Interviewer: The target is corrinoid adenosyltransferase: MKIYTKTGDKGTTSLLGGERVFKDDQRLNAYGTVDELNSLLGLAAAEIENPELLEVLRGIQAELFEVGVDLATPADSKVKIDRFDTAKAERLESLIDKFEERLPVLKNFILPGGSRAGALLHYARTVCRRAERETAALMKTVEIKNPVLVYLNRLSDLLFVLARYCNKIDGAPEIIWKK

The starting Fv, numbered sequentially along each chain, is: VH: EVQLVESGGGLIQPGGSLRLSCVVSGFTFSAYAMSWIRQAPGKGLEWVSVIYVAGKTYYADSVKGRFTISRDSSQNTLYLQMNSLRAEDTAVYYCARGRWLLEAWGQGTLVTVSS VL: DIQMTQSPSPLSASVGDRVTITCQASQDIFTKLNWYQQKPGKAPKLLIHDAYYLYAGVPSRFSGSGSGTDFTFTISSLQPEDIATYYCQQYIFLPYTFGGGTKVEIK

Modelled complex:
């Protein structure tokens, strides 16, 4: 599967089976940010020994490959793919509730940071939010119900909760932001 | 397909007790957090309580210590035990699936607290 | 507790009008805000989550925007079936408080 090929000074790219895709810096940015996020999750996983967390993160990494394929394939492309499934966002919602239940209720904002794993997941959260913004810019209003957007939105919330959970199991205190 | 049906409302005197039930179907009850929301006649929505999947609970300050949320997953039923009822507890009580995303709501059951 | 202030309340408009409802939070809630519709005598329905995203099955004439403390809900072309009260709700910190509601009527 080809992700990118250069076609000279016109700046066009070829995605998924040679289908010509507009030179669209926004599409390339969104895809690239999802790839960056996926690599960052791999880095965070390297700092984690907890098997439950590793299983969750690896599942998300597999799903981010599917997000990437969906982003690389315009809605009017002649290359046929299975489009990203809305049920995956619902699974993220379930995971958010599962891990948040194990955490003390927040009544104040917290500073991002903590253990190495917690800090990396806080960083991943912010990269995920950038991917969401770039994907939203790509889609415009005509595709408001895009499953990829909802998935990235839920994923940033899950990464916040997982960062907090990593800090808890690693014994790193959370620092309250004081106004 | 998702259904939530509340029951157990009625007229009660101040200081009395009621237990509300919410029977659910069309989803895996044990996999979701569940909430109670109330609405006084002619007024807006007020968050009351939530129960998480593993049973952790939270309450609005106005009902804390008087109300208890619980669930019986074997009966697909959410409960709200309401003790020491006050006139300001008069409302339609809704059960809803979820915590931060209230995706599905029952039709509500009316509780009237009056002398 | 985070206070949620809605305006206008009530609101009258004609079929086909663009309707705008605002919701102001007493502190920064980022985008952690939902919009609900409640038709007379019925339970509320979720319309919009995380300030922007339409819930499944919600018509595209509904939209939301905003972040921080100021949020907007819009019906691009009011239909007779849109007669309802609309509520915002923040979900950044417990308790997850609602706005006071905006009743929309057809004149």
């Amino acid at each position: 599967m080809k992700i990118y090929t250069k076609t000279g000074d016109k700046g066009t790219t070829s995605l998924l089976g040679g289908e010509r895709v507009f030179k669209d810096d926004q599409r390339l940015n969104a895809y690239g940010t999802v790839d960056e996020l996926n690599s960052l999750l791999g880095l965070a996983a390297a700092e984690i020994e907890n098997p439950e967390l590793l299983e969750v993160l690896r599942g998300i990494q597999a799903e981010l490959f599917e997000v990437g394929v969906d982003l690389a394939t315009p809605a009017d492309s002649k290359v046929k793919i299975d489009r990203f499934d809305t049920a995956k966002a619902e699974r993220l919602e379930s995971l958010i509730d599962k891990f948040e239940e194990r955490l003390p209720v927040l009544k104040n904002f917290i500073l991002p940071g903590g253990s190495r794993a917690g800090a990396l997941l806080h960083y991943a959260r912010t990269v995920c939010r950038r991917a969401e913004r770039e994907t939203a810019a790509l889609m415009k209003t005509v595709e408001i119900k895009n499953p990829v957007l909802v998935y990235l939105n839920r994923l940033s919330d899950l990464l916040f909760v997982l960062a907090r959970y990593c800090n808890k199991i690693d014994g790193a205190p959370e620092i309250i932001w004081k106004k | 397909e998702v259904q939530l049906v509340e029951s157990g409302g009625g007229l009660i005197q101040p200081g009395g007790s009621l237990r509300l039930s919410c029977v659910v179907s069309g989803f895996t009850f044990s996999a979701y957090a569940m909430s109670w929301i109330r609405q006084a006649p002619g007024k807006g929505l007020e968050w009351v309580s939530v129960i998480y999947v593993a049973g952790k609970t939270y309450y609005a300050d106005s009902v804390k210590g008087r109300f208890t949320i619980s669930r019986d997953s074997s009966q697909n039923t959410l409960y709200l035990q309401m003790n020491s009822l006050r006139a300001e507890d008069t409302a339609v009580y809704y059960c809803a699936r979820g915590r931060w995303l209230l995706e599905a709501w029952g039709q509500g059951t009316l509780v009237t607290v009056s002398s | 507790d985070i206070q949620m202030t809605q305006s206008p309340s009530p609101l009258s408009a004609s079929v086909g009008d663009r309707v705008t409802i605002t919701c102001q939070a007493s502190q920064d809630i980022f985008t952690k805000l939902n919009w609900y519709q409640q038709k007379p005598g019925k339970a509320p329905k979720l319309l919009i989550h995380d300030a922007y995203y339409l819930y499944a099955g919600v018509p595209s004439r509904f939209s939301g925007s905003g972040s921080g403390t100021d949020f907007t809900f819009t019906i691009s072309s009011l239909q007779p079936e849109d007669i309802a009260t609309y509520y915002c709700q923040q979900y950044i910190f417990l308790p997850y408080t609602f706005g006071g509601g905006t009743k929309v009527e057809i004149k």

Designer: All structures and outcomes here are computed, and none has been tested experimentally.

Interviewer: VL F30 rests against target F109, and VL K32 pairs with target D157 near R129. If I introduce VL F30L+K32E, does predicted binding go down?

Designer: Yes, sharply, with no reliable placement for the variant. Putting an acid beside target D157 is a plausible cause, though neither mutation is tested alone.

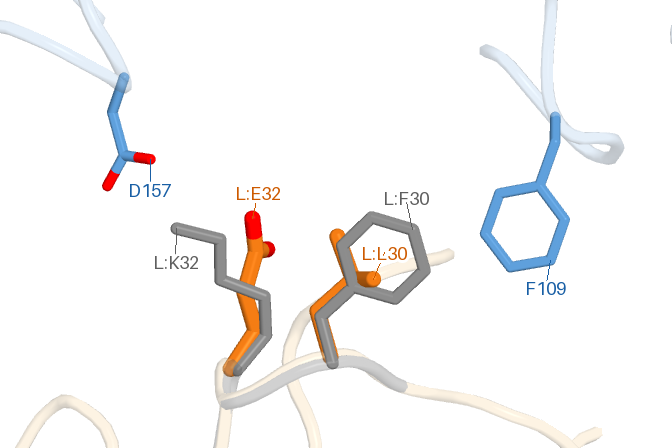
VL F30L+K32E, overlaid on the earlier pose near target F109 and D157, with old side chains gray, new ones orange and target residues blue. The close-ups each come from a single predicted structure, whose polar contacts are dashed; a bond that most other predictions lack is treated as absent in the text.

Interviewer: VH L101 grazes target E93 and R154. VL H49 contacts target V150 and R154, VL Y52 has no steady partner, and VL F93 lies along target L106 to F109. Is predicted binding lower or higher after VH L101R plus VL H49M+Y52H+F93W?

Designer: Much lower. Again no dependable pose emerges, so contacts cannot explain it.

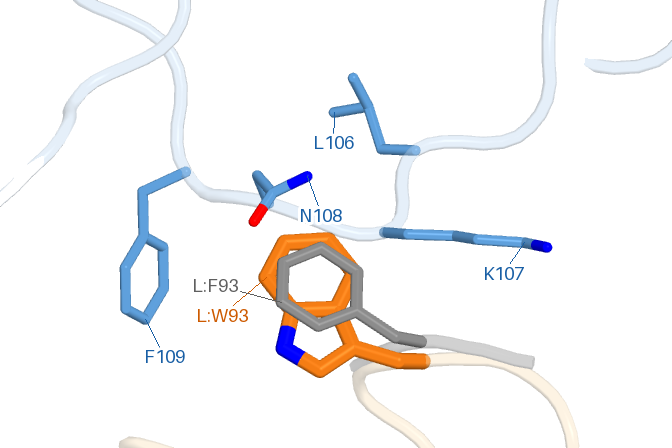
VL F93W beside target L106, K107, N108 and F109.

Interviewer: VH A54 hydrogen-bonds to target E101 through its backbone. Does VH A54G improve the modelled fit?

Designer: No, predicted binding is essentially unchanged, so the starting design stays. Glycine keeps the bond, suggesting the methyl group matters little.

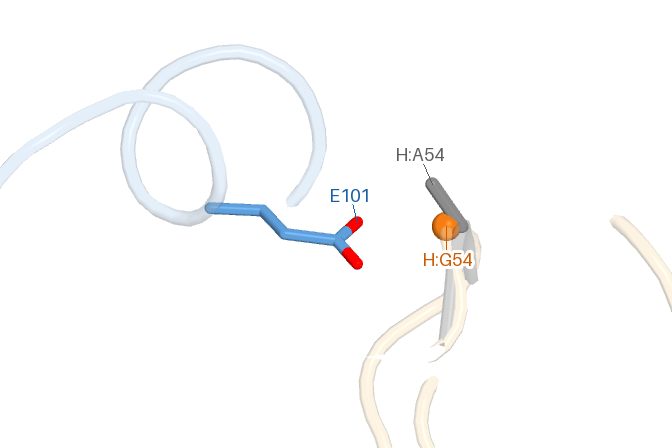
VH A54G beside target E101.

Interviewer: VL F30 meets target F109, and VL T31 brushes target R129. Should VL F30M+T31N be considered a downgrade?

Designer: No, a predicted upgrade, and it becomes the incumbent. Flexible methionine keeps the F109 contact, the longer asparagine hydrogen-bonds to target N153, and VL D50 gains a salt bridge to target R154. Those polar links may help, but the mutations share the credit.

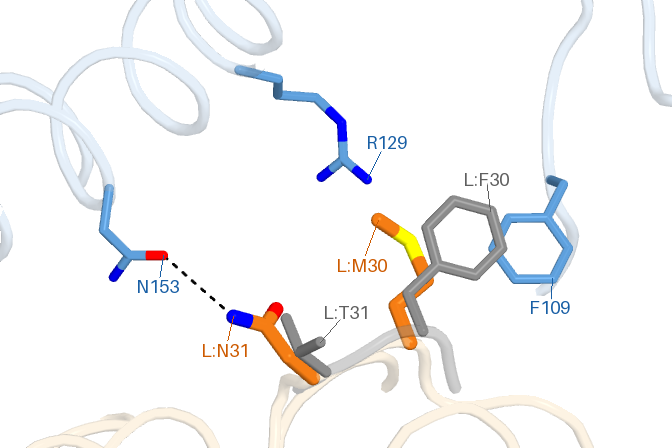
VL F30M+T31N with target F109, R129 and N153.

Interviewer: VH W100 lies against target E93 and R154 and hydrogen-bonds to D97. VL Y91 hydrogen-bonds to target R154. Would swapping in VH W100S plus VL Y91G be an upgrade?

Designer: No, a predicted downgrade. Neither replacement holds a steady contact, probably because both are too small to reach the target helices.

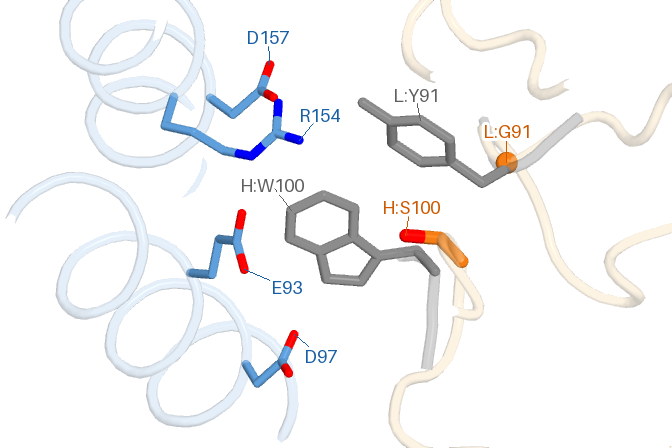
VH W100S and VL Y91G with target E93, D97, R154 and D157.

Interviewer: VH L101 only skims target E93 and R154. With VH L101I alone, does predicted binding go down?

Designer: Yes, steeply. Isoleucine still skims R154, but neighboring VH W100 loses its contact with target E93 and its bond to D97, and VH G55 loses its bond to target E101. Branching nearer the backbone may nudge the loop in this setting, though the contacts hardly explain so large a drop.

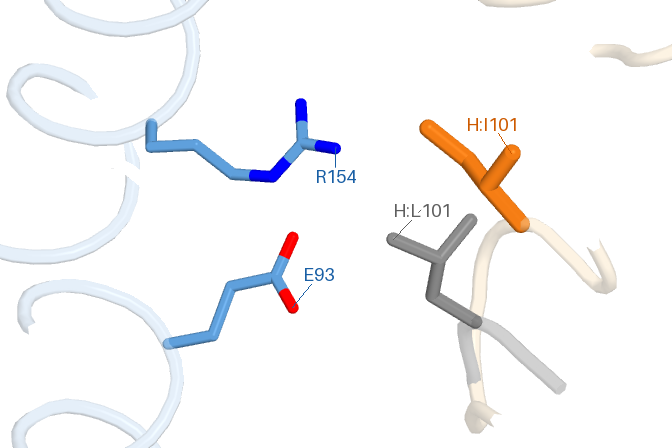
VH L101I near target E93 and R154.

Interviewer: VH A54 bonds to target E101, and VH R99 forms salt bridges with target D97 and E100. VL D28 and F93 both touch target F109. Is predicted binding lower or higher after VH A54E+R99S plus VL D28Y+F93Y?

Designer: Much lower, and the pose shifts. VL Y93 adds hydrogen bonds to the target backbone, but VH S99 retains only a hydrogen bond to D97. VH E54 pairs with target R102 while crowding the like-charged E101. Removing a positive charge and adding a negative one probably suits this acidic helix poorly.

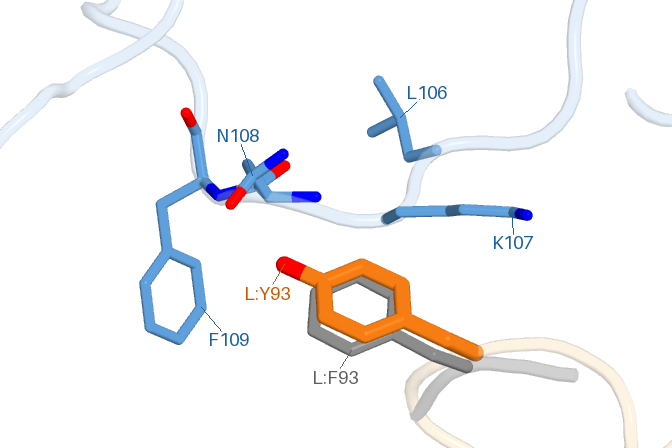
VL F93Y along target L106, K107, N108 and F109.

Interviewer: VH E103 sits close to target E90 and E93. Does VH E103R improve complementarity?

Designer: Yes, predicted binding improves, and this is the new incumbent. Arginine forms salt bridges with both glutamates, so the likely reason is repulsion turned into attraction.

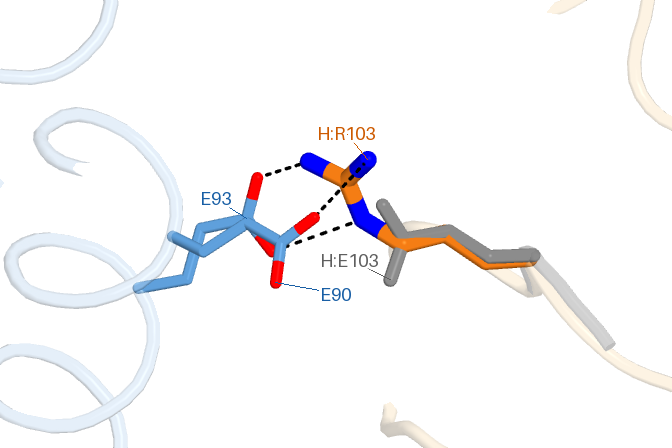
VH E103R with target E90 and E93.

Interviewer: VH Y52 leans against target E101, and VL F93 spans target L106 to F109. Should VH Y52R plus VL F93L count as a downgrade?

Designer: Yes, a large one in the predictions. Arginine bridges to target D97, E100 and E101, but the backbones of VH G55 and K56 lose their bonds to E101. Leucine merely grazes target L106. Those losses seem to outweigh the new charge pairs.

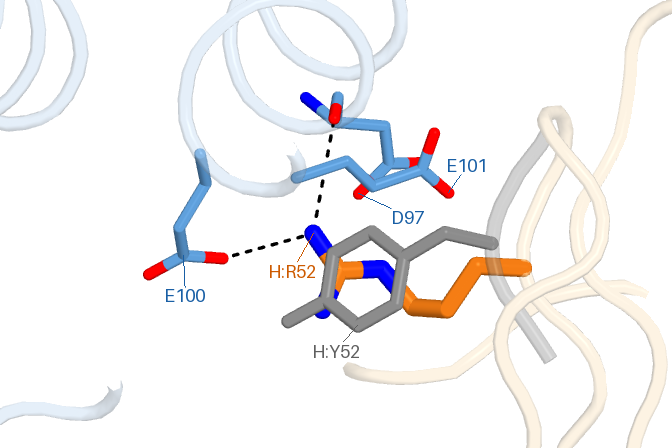
VH Y52R with target D97, E100 and E101.

Interviewer: VH Y58 touches target V105, while VH L101 and VL H49 make glancing contacts around target R154. VL D50 bonds to target N153 and pairs with R154. Suppose someone swaps in VH Y58T+L101I plus VL H49S+D50R. Is that an upgrade?

Designer: No, a large predicted downgrade. Threonine loses V105. VL R50 reaches target E132 and S156, but gives up the R154 salt bridge and approaches positively charged R129. Either could hurt, as could VH L101I, already costly alone.

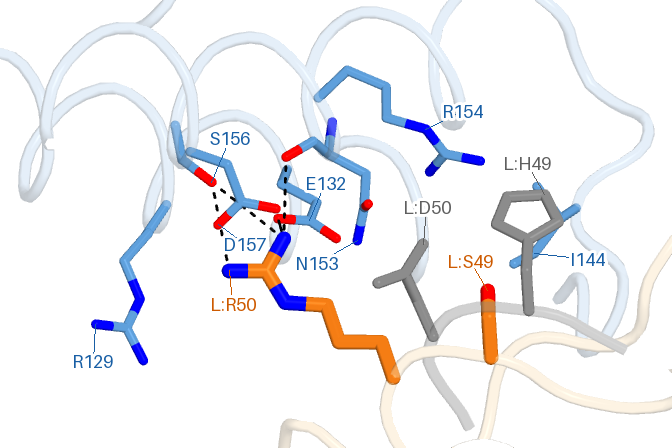
VL H49S+D50R with target R129, E132, I144, N153, R154, S156 and D157.

Interviewer: Back to VH Y52, against target E101. If I introduce only VH Y52K, does predicted binding go down?

Designer: Yes, it drops. Lysine pairs with target E100 and still touches E101, but VH G55 loses its bond to E101 and VL L94 leaves target V105. The aromatic ring may seat this region better than a flexible charged chain.

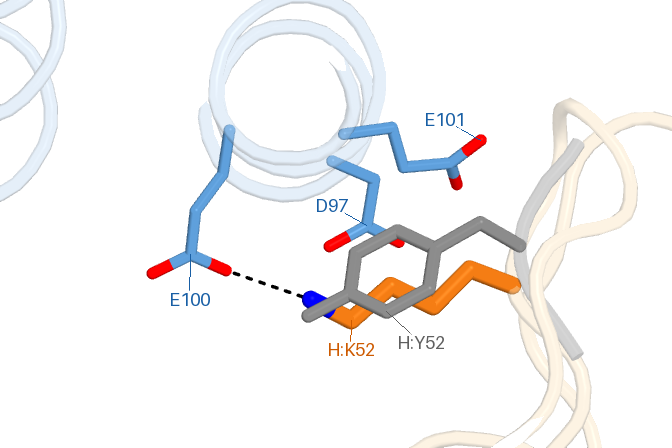
VH Y52K with target D97, E100 and E101.

Interviewer: VH A54 still bonds to target E101. In the current incumbent, is predicted binding lower or higher after VH A54G?

Designer: Neither, and the incumbent stays. The backbone bond survives again, presumably because it needs no side chain.

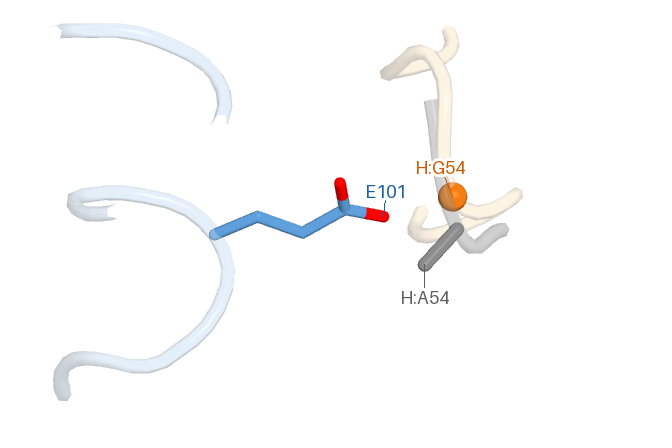
VH A54G next to target E101.

Interviewer: VH Y52, Y58 and R99 engage target E101, V105 and the D97/E100 pair, respectively. VL Y91 bonds to target R154. Does VH Y52V+Y58S+R99Y plus VL Y91R improve the fit?

Designer: No, predicted binding worsens. Serine loses V105, VH Y99 trades salt bridges for a hydrogen bond to E100, and VL R91 pairs with target D157 but sits near the like-charged R154. Backbone bonds to E101 go too, as with every VH Y52 replacement so far. The cost is probably shared.

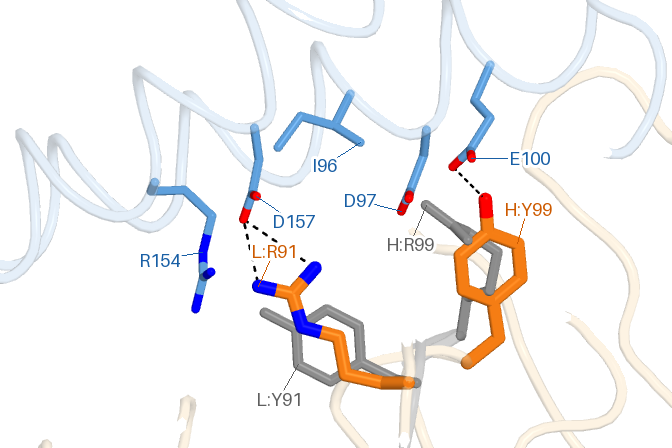
VH R99Y and VL Y91R with target I96, D97, E100, R154 and D157.

Interviewer: VH A31, A33 and L101 lightly touch target S94, D97 and the E93/R154 pair, respectively, and VH A54 bonds to target E101. Should VH A31D+A33V+A54G+L101I be considered a downgrade?

Designer: No, a predicted upgrade, and it becomes the incumbent. The bulkier valine sits against D97, glycine keeps its bond, and aspartate has no steady partner. Isoleucine's contacts remain slight, while VH W100 trades target E93 for D157. Valine may fill a gap, but its contribution isn't isolated. The contacts don't explain why VH L101I is tolerated here.

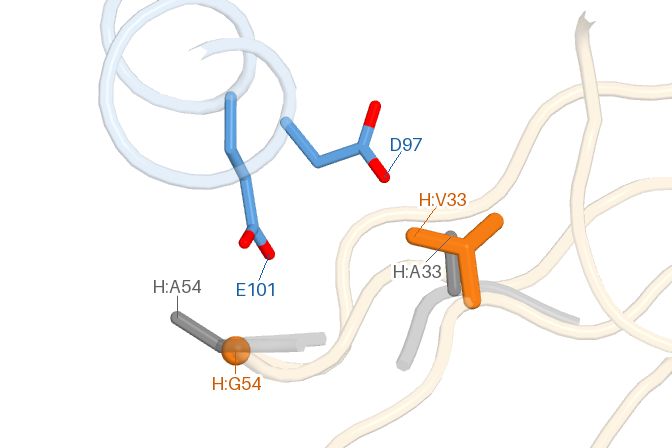
VH A33V+A54G with target D97 and E101.

Interviewer: Which design is best overall?

Designer: That last variant, predicted to bind far better than the start, with a confidently modelled interface. It carries VH A31D+A33V+A54G+L101I+E103R and VL F30M+T31N: VH: EVQLVESGGGLIQPGGSLRLSCVVSGFTFSDYVMSWIRQAPGKGLEWVSVIYVGGKTYYADSVKGRFTISRDSSQNTLYLQMNSLRAEDTAVYYCARGRWILRAWGQGTLVTVSS VL: DIQMTQSPSPLSASVGDRVTITCQASQDIMNKLNWYQQKPGKAPKLLIHDAYYLYAGVPSRFSGSGSGTDFTFTISSLQPEDIATYYCQQYIFLPYTFGGGTKVEIK

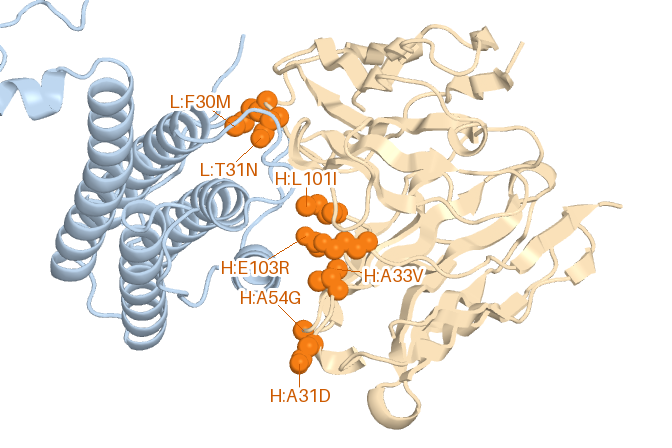
The final complex, target pale blue and binder pale orange, with side chains that differ from the start as orange spheres.

Interviewer: What does this target want from a binder?

Designer: Along the target's acidic helix, the predictions favor arginine at VH 103 for E90 and E93, and at VH 99 for D97 and E100. Target E101 is best met by tyrosine at VH 52 and backbone bonds from VH 54 to 56, with alanine or glycine at 54.

The target loop from V105 to F109 suits aromatic and nonpolar partners: VH Y58 and VL M30, I92, F93 and L94. Around target N153, R154 and D157, the favored designs combine the bulk of VH W100 with polar VL N31, K32, D50 and Y91.

The predictions discourage shrinking the contacting aromatics, reversing the charge at VL 32 or 50, and changing VH L101 in isolation, although the first two lessons come from combined mutations. They also discourage positive charge at VH 52, where new salt bridges come with lost backbone bonds.